# Editing a minibinder against a haloacid dehalogenase

The surface this binder covers on its target, a haloacid dehalogenase from Sphingomonadales, has two main parts. One is a helical face, rich in hydrophobic side chains and bordered by lysine and arginine. The other is a set of beta strands with backbone available for pairing. The 71-residue starting design lays its first helix against the helical face, continues through a second helix and an aspartate-rich loop, and threads its final strand between the target's strands.

Target sequence: MDRTVTVAPTFTPFLVHMAARDGGWRMAMLPFWLLAMLGYKLGLYGRDGLKRFGLWLMVGGEVRNPRLQPSIDAFVDRQMARNIRPGALQQIARDRASGVLLVLLTAAPEIYAAAMADRLGFAVCIATRHKRTASGALLAEIDGRNNYGAEKVRRTEDWLRESGLDRGELLITAYTDHASDAPILDFADQGVLVGRFARPSARWQQVGWGK

Starting binder: MSEKEKEKFLQNVFSDLFLEFVLLYYYLNDLSFEDYEDFKYDFREYYYDDDDDDDDDDDDGGRLFLAIQLQ

Backbone model:
Amino acid sequence: MDRTVTVAPTFTPFLVHMAARDGGWRMAMLPFWLLAMLGYKLGLYGRDGLKRFGLWLMVGGEVRNPRLQPSIDAFVDRQMARNIRPGALQQIARDRASGVLLVLLTAAPEIYAAAMADRLGFAVCIATRHKRTASGALLAEIDGRNNYGAEKVRRTEDWLRESGLDRGELLITAYTDHASDAPILDFADQGVLVGRFARPSARWQQVGWGK
Amino acid sequence: MSEKEKEKFLQNVFSDLFLEFVLLYYYLNDLSFEDYEDFKYDFREYYYDDDDDDDDDDDDGGRLFLAIQLQ
């Protein structure tokens, strides 16, 4: 999703958007978020911890519930209006017209990624899961692992098995913005690198998709 | 790690943090994400090695979708 379907990353903008709600008092926490990013860049802790802390700090203990939903929907509306590659929409439309099953596979949190997948016309969204309260609210804590790197292959294989789909009977095309996703690109039958800044590869097709 | 490698590591860390601050500036001022991506590209041309450090760009992980069909 991020930088493949969208032009820019979505997570830090999401944190700031949510922190600005209700008079914006959580915006005072922004310096602590920047320090957390510095610590992550210095190697002091992992990506999962960073994301959990950012959500807790800038959104709160509950990160999706009926009271927060209007703010989450407003964020998704802004992303759809301003942050979608035109070429991605065209490819999604072609694939849907051809009866292709579209799966969004993202480390972005399910908090907003599921709504974006629905608006974009994806049939399935495999995003980073969050723990739930008994009433169904999402917590800042990740349920399982961040859907990053090799976890994407594992989650895809699990989904295929749960859906009764035989990998050998499928043609899978993977669209990504970077060749460092080599595990999932190797898992797929065809790989497509997206973006004007994508590294050239003789092995995989390259497309710009605009913006 | 040599002194030169330490300086480069720290330069990359602070350059990445600076780019995050610039992203926030563009978001908060409702500026074009295309203009941000142009700025980031130009900035990386001047301040990063040709050995691309893409892991930091991928930490949000929304990089992929699959098109699946029966053969």
């Amino acid at each position: 999703m991020d930088r493949t379907v969208t032009v820019a990353p979505t997570f830090t903008p999401f944190l700031v958007h949510m922190a600005a709600r209700d008079g914006g008092w959580r915006m005072a926490m922004l310096p602590f978020w920047l320090l957390a990013m510095l610590g992550y860049k210095l190697g002091l802790y992992g990506r999962d911890g960073l994301k959990r802390f950012g959500l807790w700090l800038m959104v709160g203990g509950e990160v999706r519930n009926p009271r927060l939903q209007p703010s989450i929907d407003a964020f998704v509306d802004r992303q759809m209006a301003r942050n979608i590659r035109p070429g991605a929409l065209q490819q999604i439309a072609r694939d849907r017209a051809s009866g292709v099953l579209l799966v969004l596979l993202t480390a972005a949190p399910e908090i907003y990624a599921a709504a974006m997948a629905d608006r974009l016309g994806f049939a399935v969204c495999i995003a980073t899961r969050h723990k739930r309260t008994a009433s169904g609210a999402l917590l800042a804590e990740i349920d399982g692992r961040n859907n990053y790197g090799a976890e994407k292959v594992r989650r895809t294989e699990d989904w295929l098995r749960e859906s009764g789909l035989d990998r050998g009977e499928l043609l899978i095309t993977a669209y990504t913005d970077h060749a460092s996703d080599a595990p999932i690109l190797d898992f797929a039958d065809q790989g497509v690198l997206v973006g004007r800044f994508a590294r050239p590869s003789a092995r995989w097709q390259q497309v710009g998709w605009g913006k | 790690m040599s002194e030169k490698e330490k300086e480069k590591f720290l330069q990359n860390v602070f350059s990445d943090l600076f780019l995050e601050f610039v992203l926030l500036y563009y978001y908060l001022n409702d500026l074009s994400f295309e203009d941000y991506e142009d700025f980031k590209y130009d900035f990386r041309e001047y301040y990063y090695d040709d050995d691309d450090d893409d892991d930091d760009d991928d930490d949000d992980g929304g990089r992929l979708f699959l098109a699946i069909q029966l053969q």

All structures and outcomes here come from computational prediction, and none has been measured in the lab. Each step edits the running best and is compared with it. Edited residues always belong to the binder, and the partners they contact belong to the target.

Step 1. Aspartate 59 to leucine and glycine 61 to aspartate, both in the long loop, are predicted to stabilize the complex. Asp59 lay against the target's Arg47, whereas leucine settles among Phe11, Trp33, Tyr40, Leu50 and Lys51, a largely hydrophobic pocket. Position 61 gives up a backbone hydrogen bond to Ala107 and is left with only glancing contacts. Filling the pocket is the likelier benefit, though neither edit is tried alone. Both are carried forward.

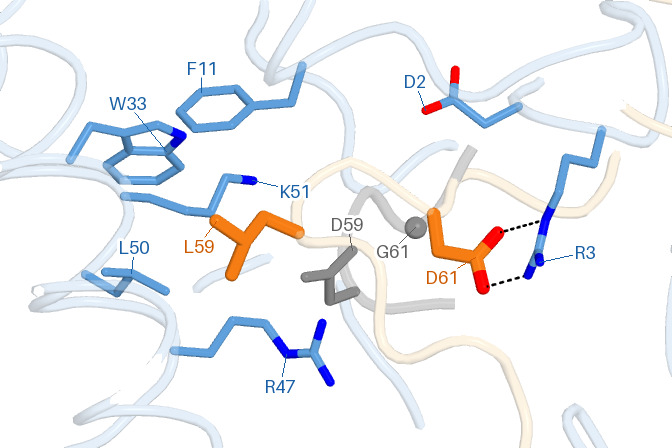
Aspartate 59 to leucine and glycine 61 to aspartate near the target's Phe11, Trp33, Arg47 and Leu50, with old side chains gray, new ones orange and target residues blue. Dashes in these pictures mark polar contacts in a single prediction; the text counts only contacts that most of the models share.

Step 2. With tyrosine 27 to phenylalanine, glutamate 37 to arginine and arginine 63 to methionine, predicted binding is improved. In the first helix, Phe27 loses the hydroxyl's hydrogen bonds but stays against the target's Pro13 and Arg78 and adds Phe75. In the second, position 37 trades a salt bridge with Arg85 for one with Asp2, though it now sits near like charges. In the loop, Arg63 was uncomfortably close to the target's Arg3, while methionine nestles against Val5, Leu104, Thr106, Tyr112 and Met116. Replacing repulsion with hydrophobic contact plausibly helps, but the credit is shared, and all three edits are kept.

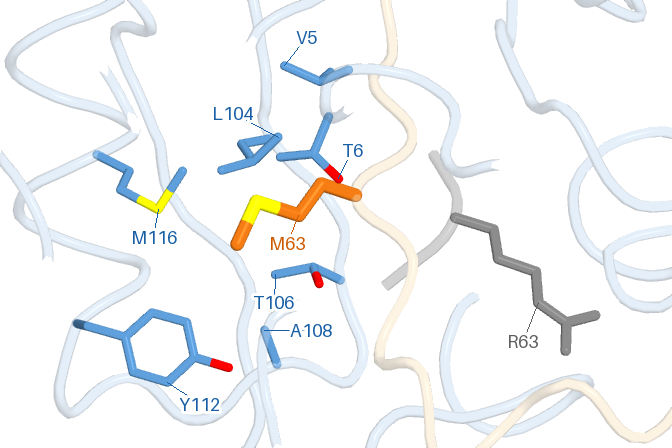
Arginine 63 to methionine near the target's Val5, Leu104, Tyr112 and Met116, with the old binder laid onto the new pose.

Step 3. Aspartate 30 to serine, in the turn between the helices, is predicted to destabilize the complex severely. Aspartate formed salt bridges with the target's Arg78 and Arg82. Serine still hydrogen-bonds to Arg78 and keeps the backbone bond to Arg82. The lost charge pairing is the visible difference, but it need not explain so large a drop. The edit is discarded.

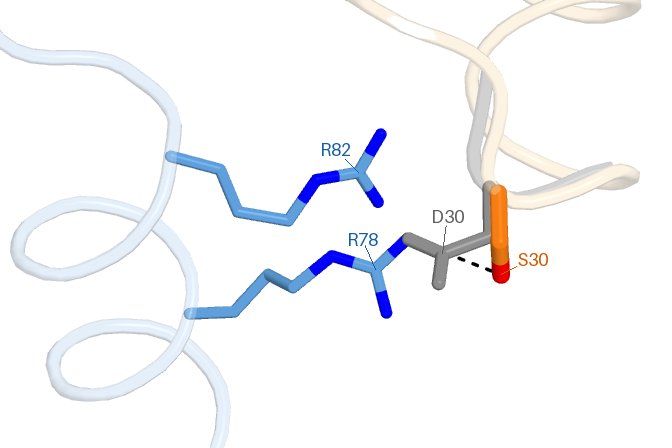
Aspartate 30 to serine beside the target's Arg78 and Arg82.

Step 4. Phenylalanine 33 to alanine, in the second helix, is predicted to be beneficial. The ring touched the target's Val7, Ala8, Arg82 and Asn83, while alanine reaches only Val7. The contacts do not explain the gain. Perhaps the ring was crowded, or alanine's preference for helices helps. Ala33 joins the running best.

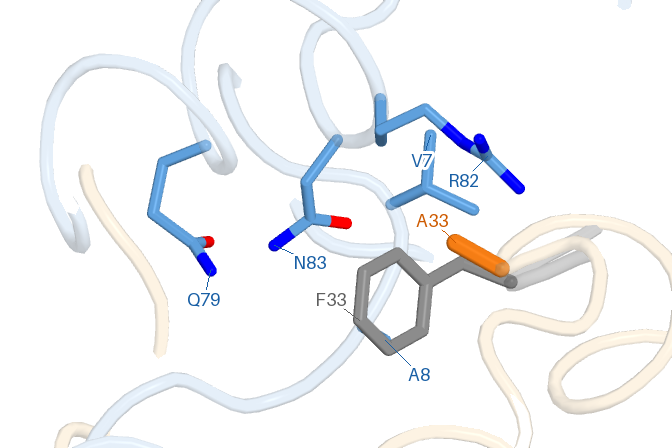
Phenylalanine 33 to alanine near the target's Val7, Ala8, Arg82 and Asn83.

Step 5. Lysine 40 to isoleucine, also in the second helix, leaves predicted binding unchanged. Lysine rested against the target's Met1, which isoleucine only grazes, so this position seems peripheral. New salt bridges from the binder's loop to Arg3 and Lys41 bring no net gain, and Lys40 stays.

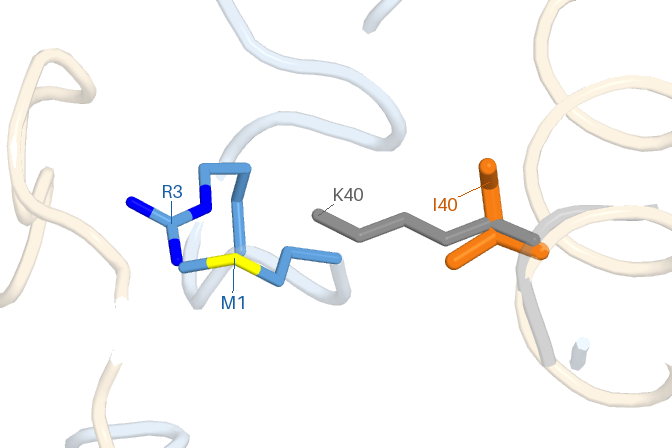
Lysine 40 to isoleucine near the target's Met1 and Arg3.

Step 6. Leucine 23 to aspartate and alanine 33 to isoleucine are predicted to be strongly deleterious. In the first helix, Leu23 covered the target's Pro9 and Pro13, but aspartate retains only Pro9 and puts a charge beside a nonpolar ring. Ile33 touches just Val7, as alanine did, and its branched side chain is less suited to a helix. Either edit could be responsible, and both are dropped.

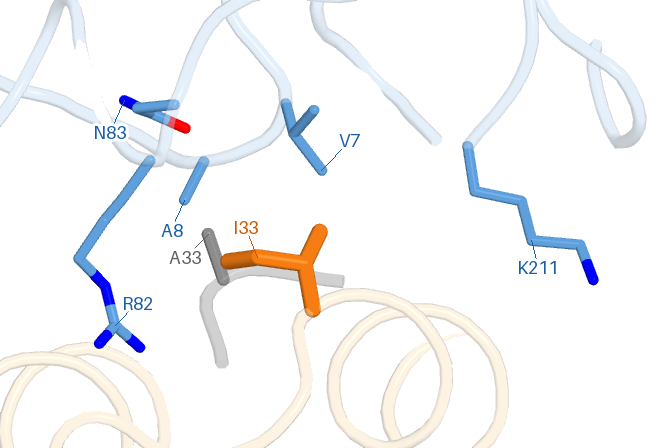
Alanine 33 to isoleucine near the target's Val7, Ala8, Arg82 and Asn83.

Step 7. Predicted binding is reduced by alanine 67 to methionine and isoleucine 68 to asparagine, in the strand. Ile68 paired with the backbone of the target's Leu101 and tucked against Trp159, Leu170 and Ile172. Now Met67 takes over the Leu101 pairing and much of that pocket, abandoning its position's bond to Thr173, while Asn68 pairs with Leu171. The strand appears to slip by one residue, perhaps to keep a hydrophobic side chain in the pocket. Neither edit is kept.

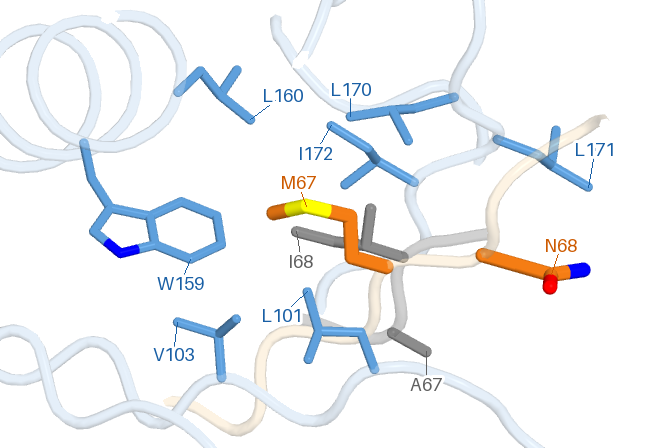
Alanine 67 to methionine and isoleucine 68 to asparagine near the target's Leu101, Trp159, Leu171 and Ile172.

Step 8. Leucine 24 to phenylalanine and phenylalanine 65 to isoleucine bring a large reduction in predicted binding. In the first helix, position 24 keeps the target's Val16 but shifts from Thr12 toward Met27 and Leu30. In the strand, Ile65 holds on to Phe122, Tyr175 and Trp209 and adds Ile92, but loses Gln91, Leu102 and Leu104. An underfilled aromatic pocket is one possible cause, and too much bulk at 24 is another. The running best stands.

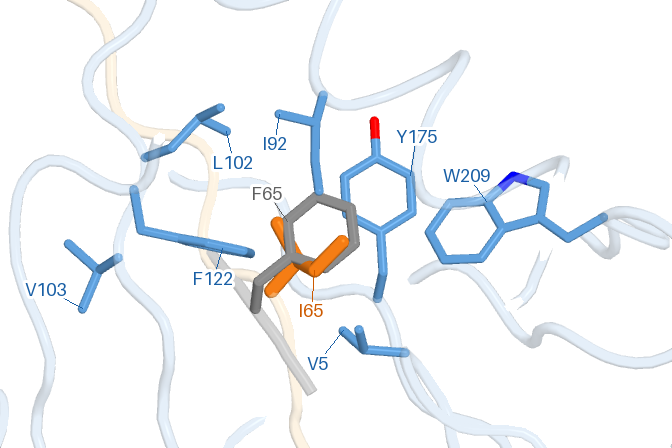
Phenylalanine 65 to isoleucine among the target's Leu102, Phe122, Tyr175 and Trp209.

Step 9. Valine 13 to aspartate, in the first helix, is predicted to destabilize the complex greatly. Valine touched the target's Lys41 and Leu42. Aspartate stays beside Lys41 without forming a salt bridge, and both it and the binder's Phe9 lose Leu42. This spot apparently needs a nonpolar side chain despite the nearby positive charge, so the edit is set aside.

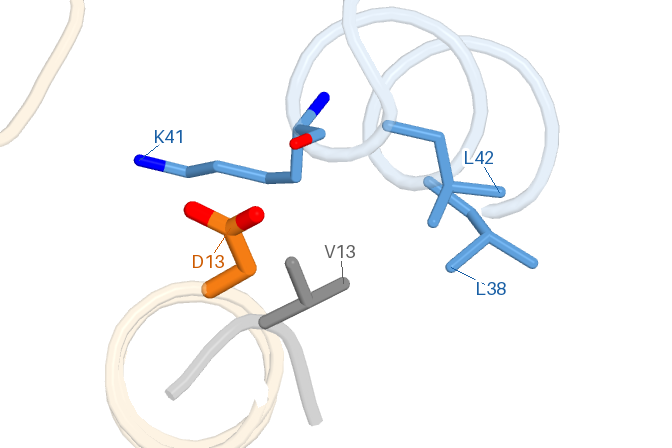
Valine 13 to aspartate near the target's Leu38, Lys41 and Leu42.

Step 10. Valine 13 to alanine, leucine 24 to isoleucine, aspartate 56 to serine and leucine 64 to serine are together predicted to be beneficial. Ala13 preserves the contacts with the target's Lys41 and Leu42, and Ile24 adds Leu30 to Thr12 and Val16. Loop position 56, previously without a steady partner, gains a backbone hydrogen bond to Lys41. In the strand, Ser64 keeps the pairing with Leu105 and the contact with Thr176, but withdraws from Lys152 and Asp181, charged neighbors that may have suited leucine poorly. No single edit can be credited, and all four are carried forward.

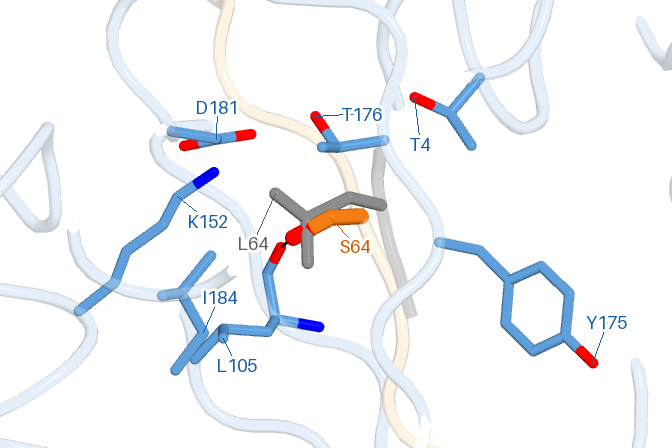
Leucine 64 to serine near the target's Leu105, Lys152, Thr176 and Asp181.

Step 11. Aspartate 30 to glycine, aspartate 53 to proline and aspartate 54 to alanine are predicted to be neutral. Loop positions 53 and 54 have little or no target contact before or after. Gly30, however, gives up the salt bridges to the target's Arg78 and Arg82, so losing them does not by itself explain step 3. Glycine may fit the turn better than serine, or other edits may compensate. None of the three is kept.

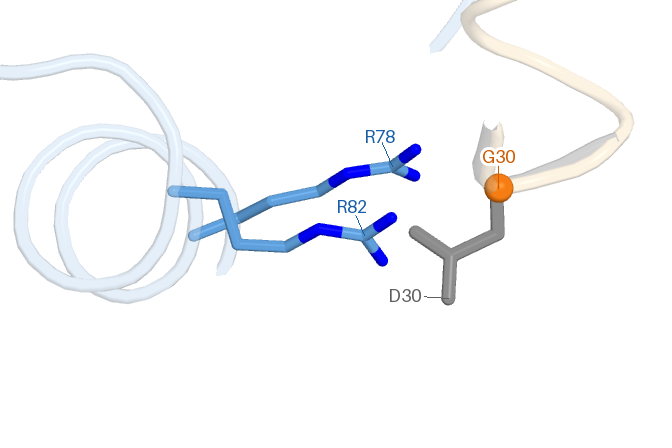
Aspartate 30 to glycine beside the target's Arg78 and Arg82.

Step 12. Leucine 17 to histidine, phenylalanine 27 to arginine, aspartate 58 to asparagine and phenylalanine 65 to alanine are predicted to be highly deleterious. The variant cannot be placed reliably on the target, so its contacts are unknown. Previously, Leu17 lay against the target's Leu34 and Leu38, Phe27 sat by Phe75 and Arg78, Asp58 paired with Arg3, and Phe65 filled the aromatic pocket. Removing hydrophobic anchors from helix and strand at once is a plausible cause. All four edits are dropped.

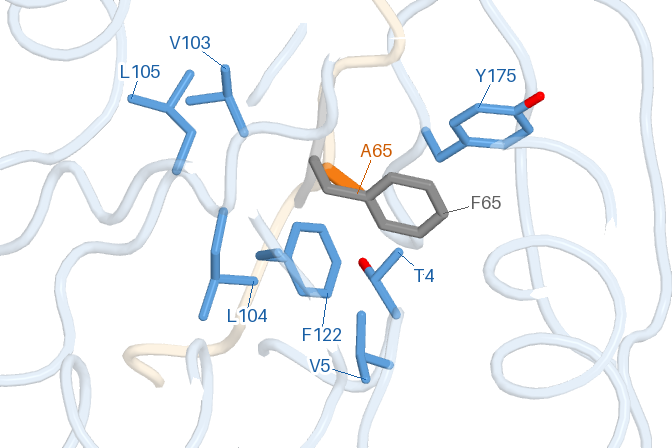
Phenylalanine 65 to alanine, shown with the target's Val5, Leu104, Phe122 and Tyr175.

Step 13. Glutamine 69 to arginine, in the strand, makes no appreciable difference to predicted binding. Both residues lie against the target's Leu171 and pair with its backbone, which suggests that the main chain matters more here than the side chain's tip. Gln69 stays.

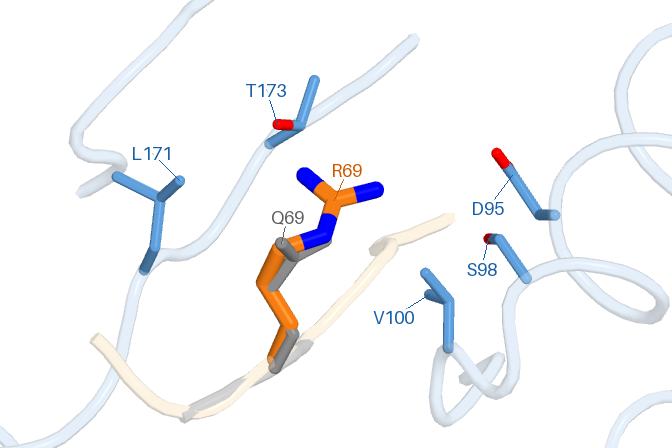
Glutamine 69 to arginine near the target's Asp95, Val100 and Leu171.

Step 14. Leucine 70 to proline is predicted to be neutral. Leucine only brushed the target's Glu169 and Leu170, and proline is similarly distant from Glu169 and Leu171. Proline often disrupts strands, but this position at the strand's end has no backbone bond with the target to lose. The edit is not adopted.

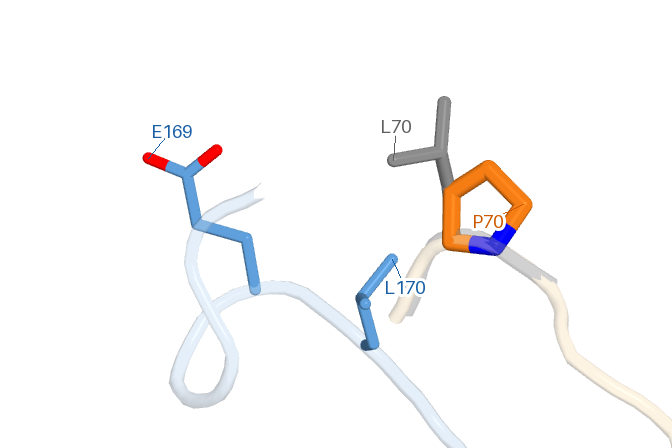
Leucine 70 to proline near the target's Glu169 and Leu170.

Step 15. After aspartate 55 to glutamate and isoleucine 68 to valine, predicted binding is unchanged. Loop position 55 loses a hydrogen bond to the target's Tyr148 and merely skims His178. Val68 keeps the Leu101 pairing and the contacts with Trp159, Leu170 and Ile172, so this pocket seems to accept a slightly smaller hydrophobic residue. The running best remains as it was.

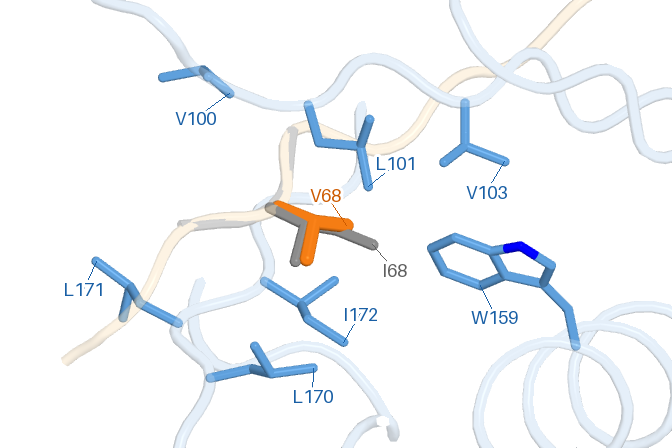
Isoleucine 68 to valine among the target's Leu101, Trp159, Leu170 and Ile172.

Step 16. Leucine 70 to methionine is predicted neither to stabilize nor to destabilize the complex. Like leucine, methionine hardly reaches the target's Glu169 and Leu170, consistent with a side chain that contributes little. Leu70 is retained.

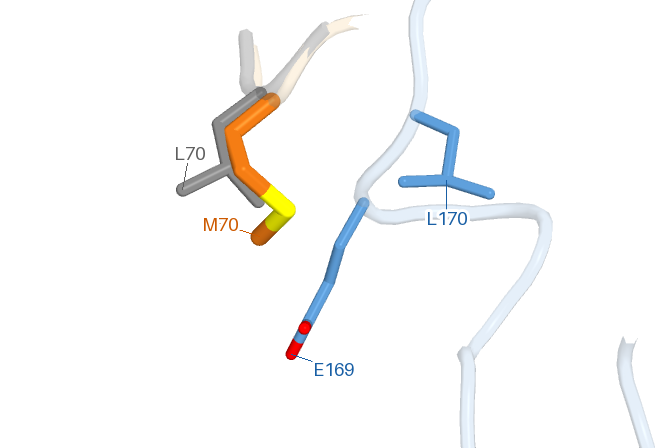
Leucine 70 to methionine near the target's Glu169 and Leu170.

Step 17. Glutamate 34 to glutamine, in the second helix, is predicted to have a neutral effect. Both side chains touch the target's Val7, and glutamine also reaches Lys211. Glutamate formed no salt bridge here, so its charge seems dispensable. The edit is not carried forward.

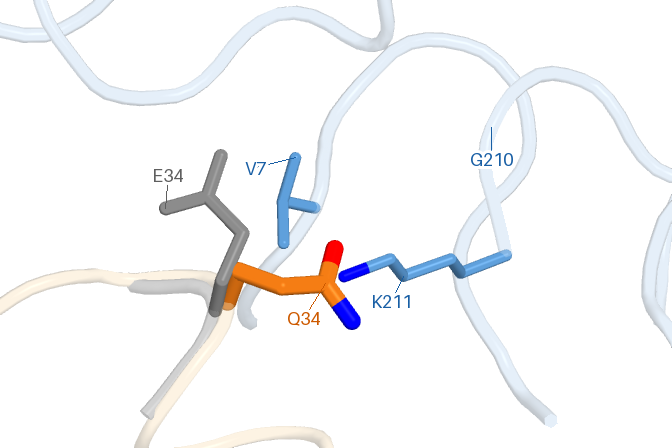
Glutamate 34 to glutamine near the target's Val7 and Lys211.

The best design overall comes from step 10 and combines the edits of steps 1, 2, 4 and 10. Its predicted binding is greatly improved over the start, and its interface is modelled with confidence.

Final binder: MSEKEKEKFLQNAFSDLFLEFVLIYYFLNDLSAEDYRDFKYDFREYYYDDDDDDDSDDLDDGMSFLAIQLQ

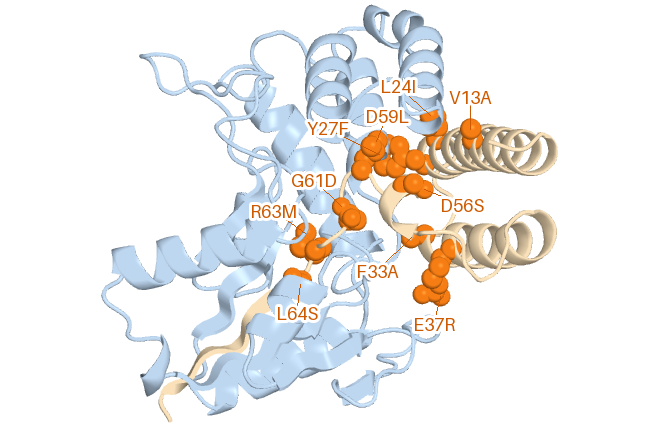
The whole final complex, with the target pale blue, the binder pale orange and side chains that differ from the start as orange spheres.

What does this target want from a binder? The predictions favor a first helix with a nonpolar face: a small residue at 13 against the target's Leu42, aliphatic side chains at 17, 23 and 24, and an aromatic ring at 27. Polar partners fit alongside, with the binder's Asp16 meeting the target's Lys41 and its Glu20 meeting Thr12. Alanine is preferred to phenylalanine at 33, and in the loop, leucine at 59 and methionine at 63 occupy hydrophobic pockets.

They also favor a strand that stays in register, with phenylalanine at 65, leucine at 66 and isoleucine or valine at 68, while serine suffices at 64. Positions 34, 40, 53 to 55, 69 and 70 tolerate the substitutions tried.

The clearest things to avoid are aspartate at 13 and serine at 30, each predicted to be very damaging alone. Polar residues at 17, 23, 27 or 68 and smaller ones at 65 also look risky, although that evidence comes only from combined edits.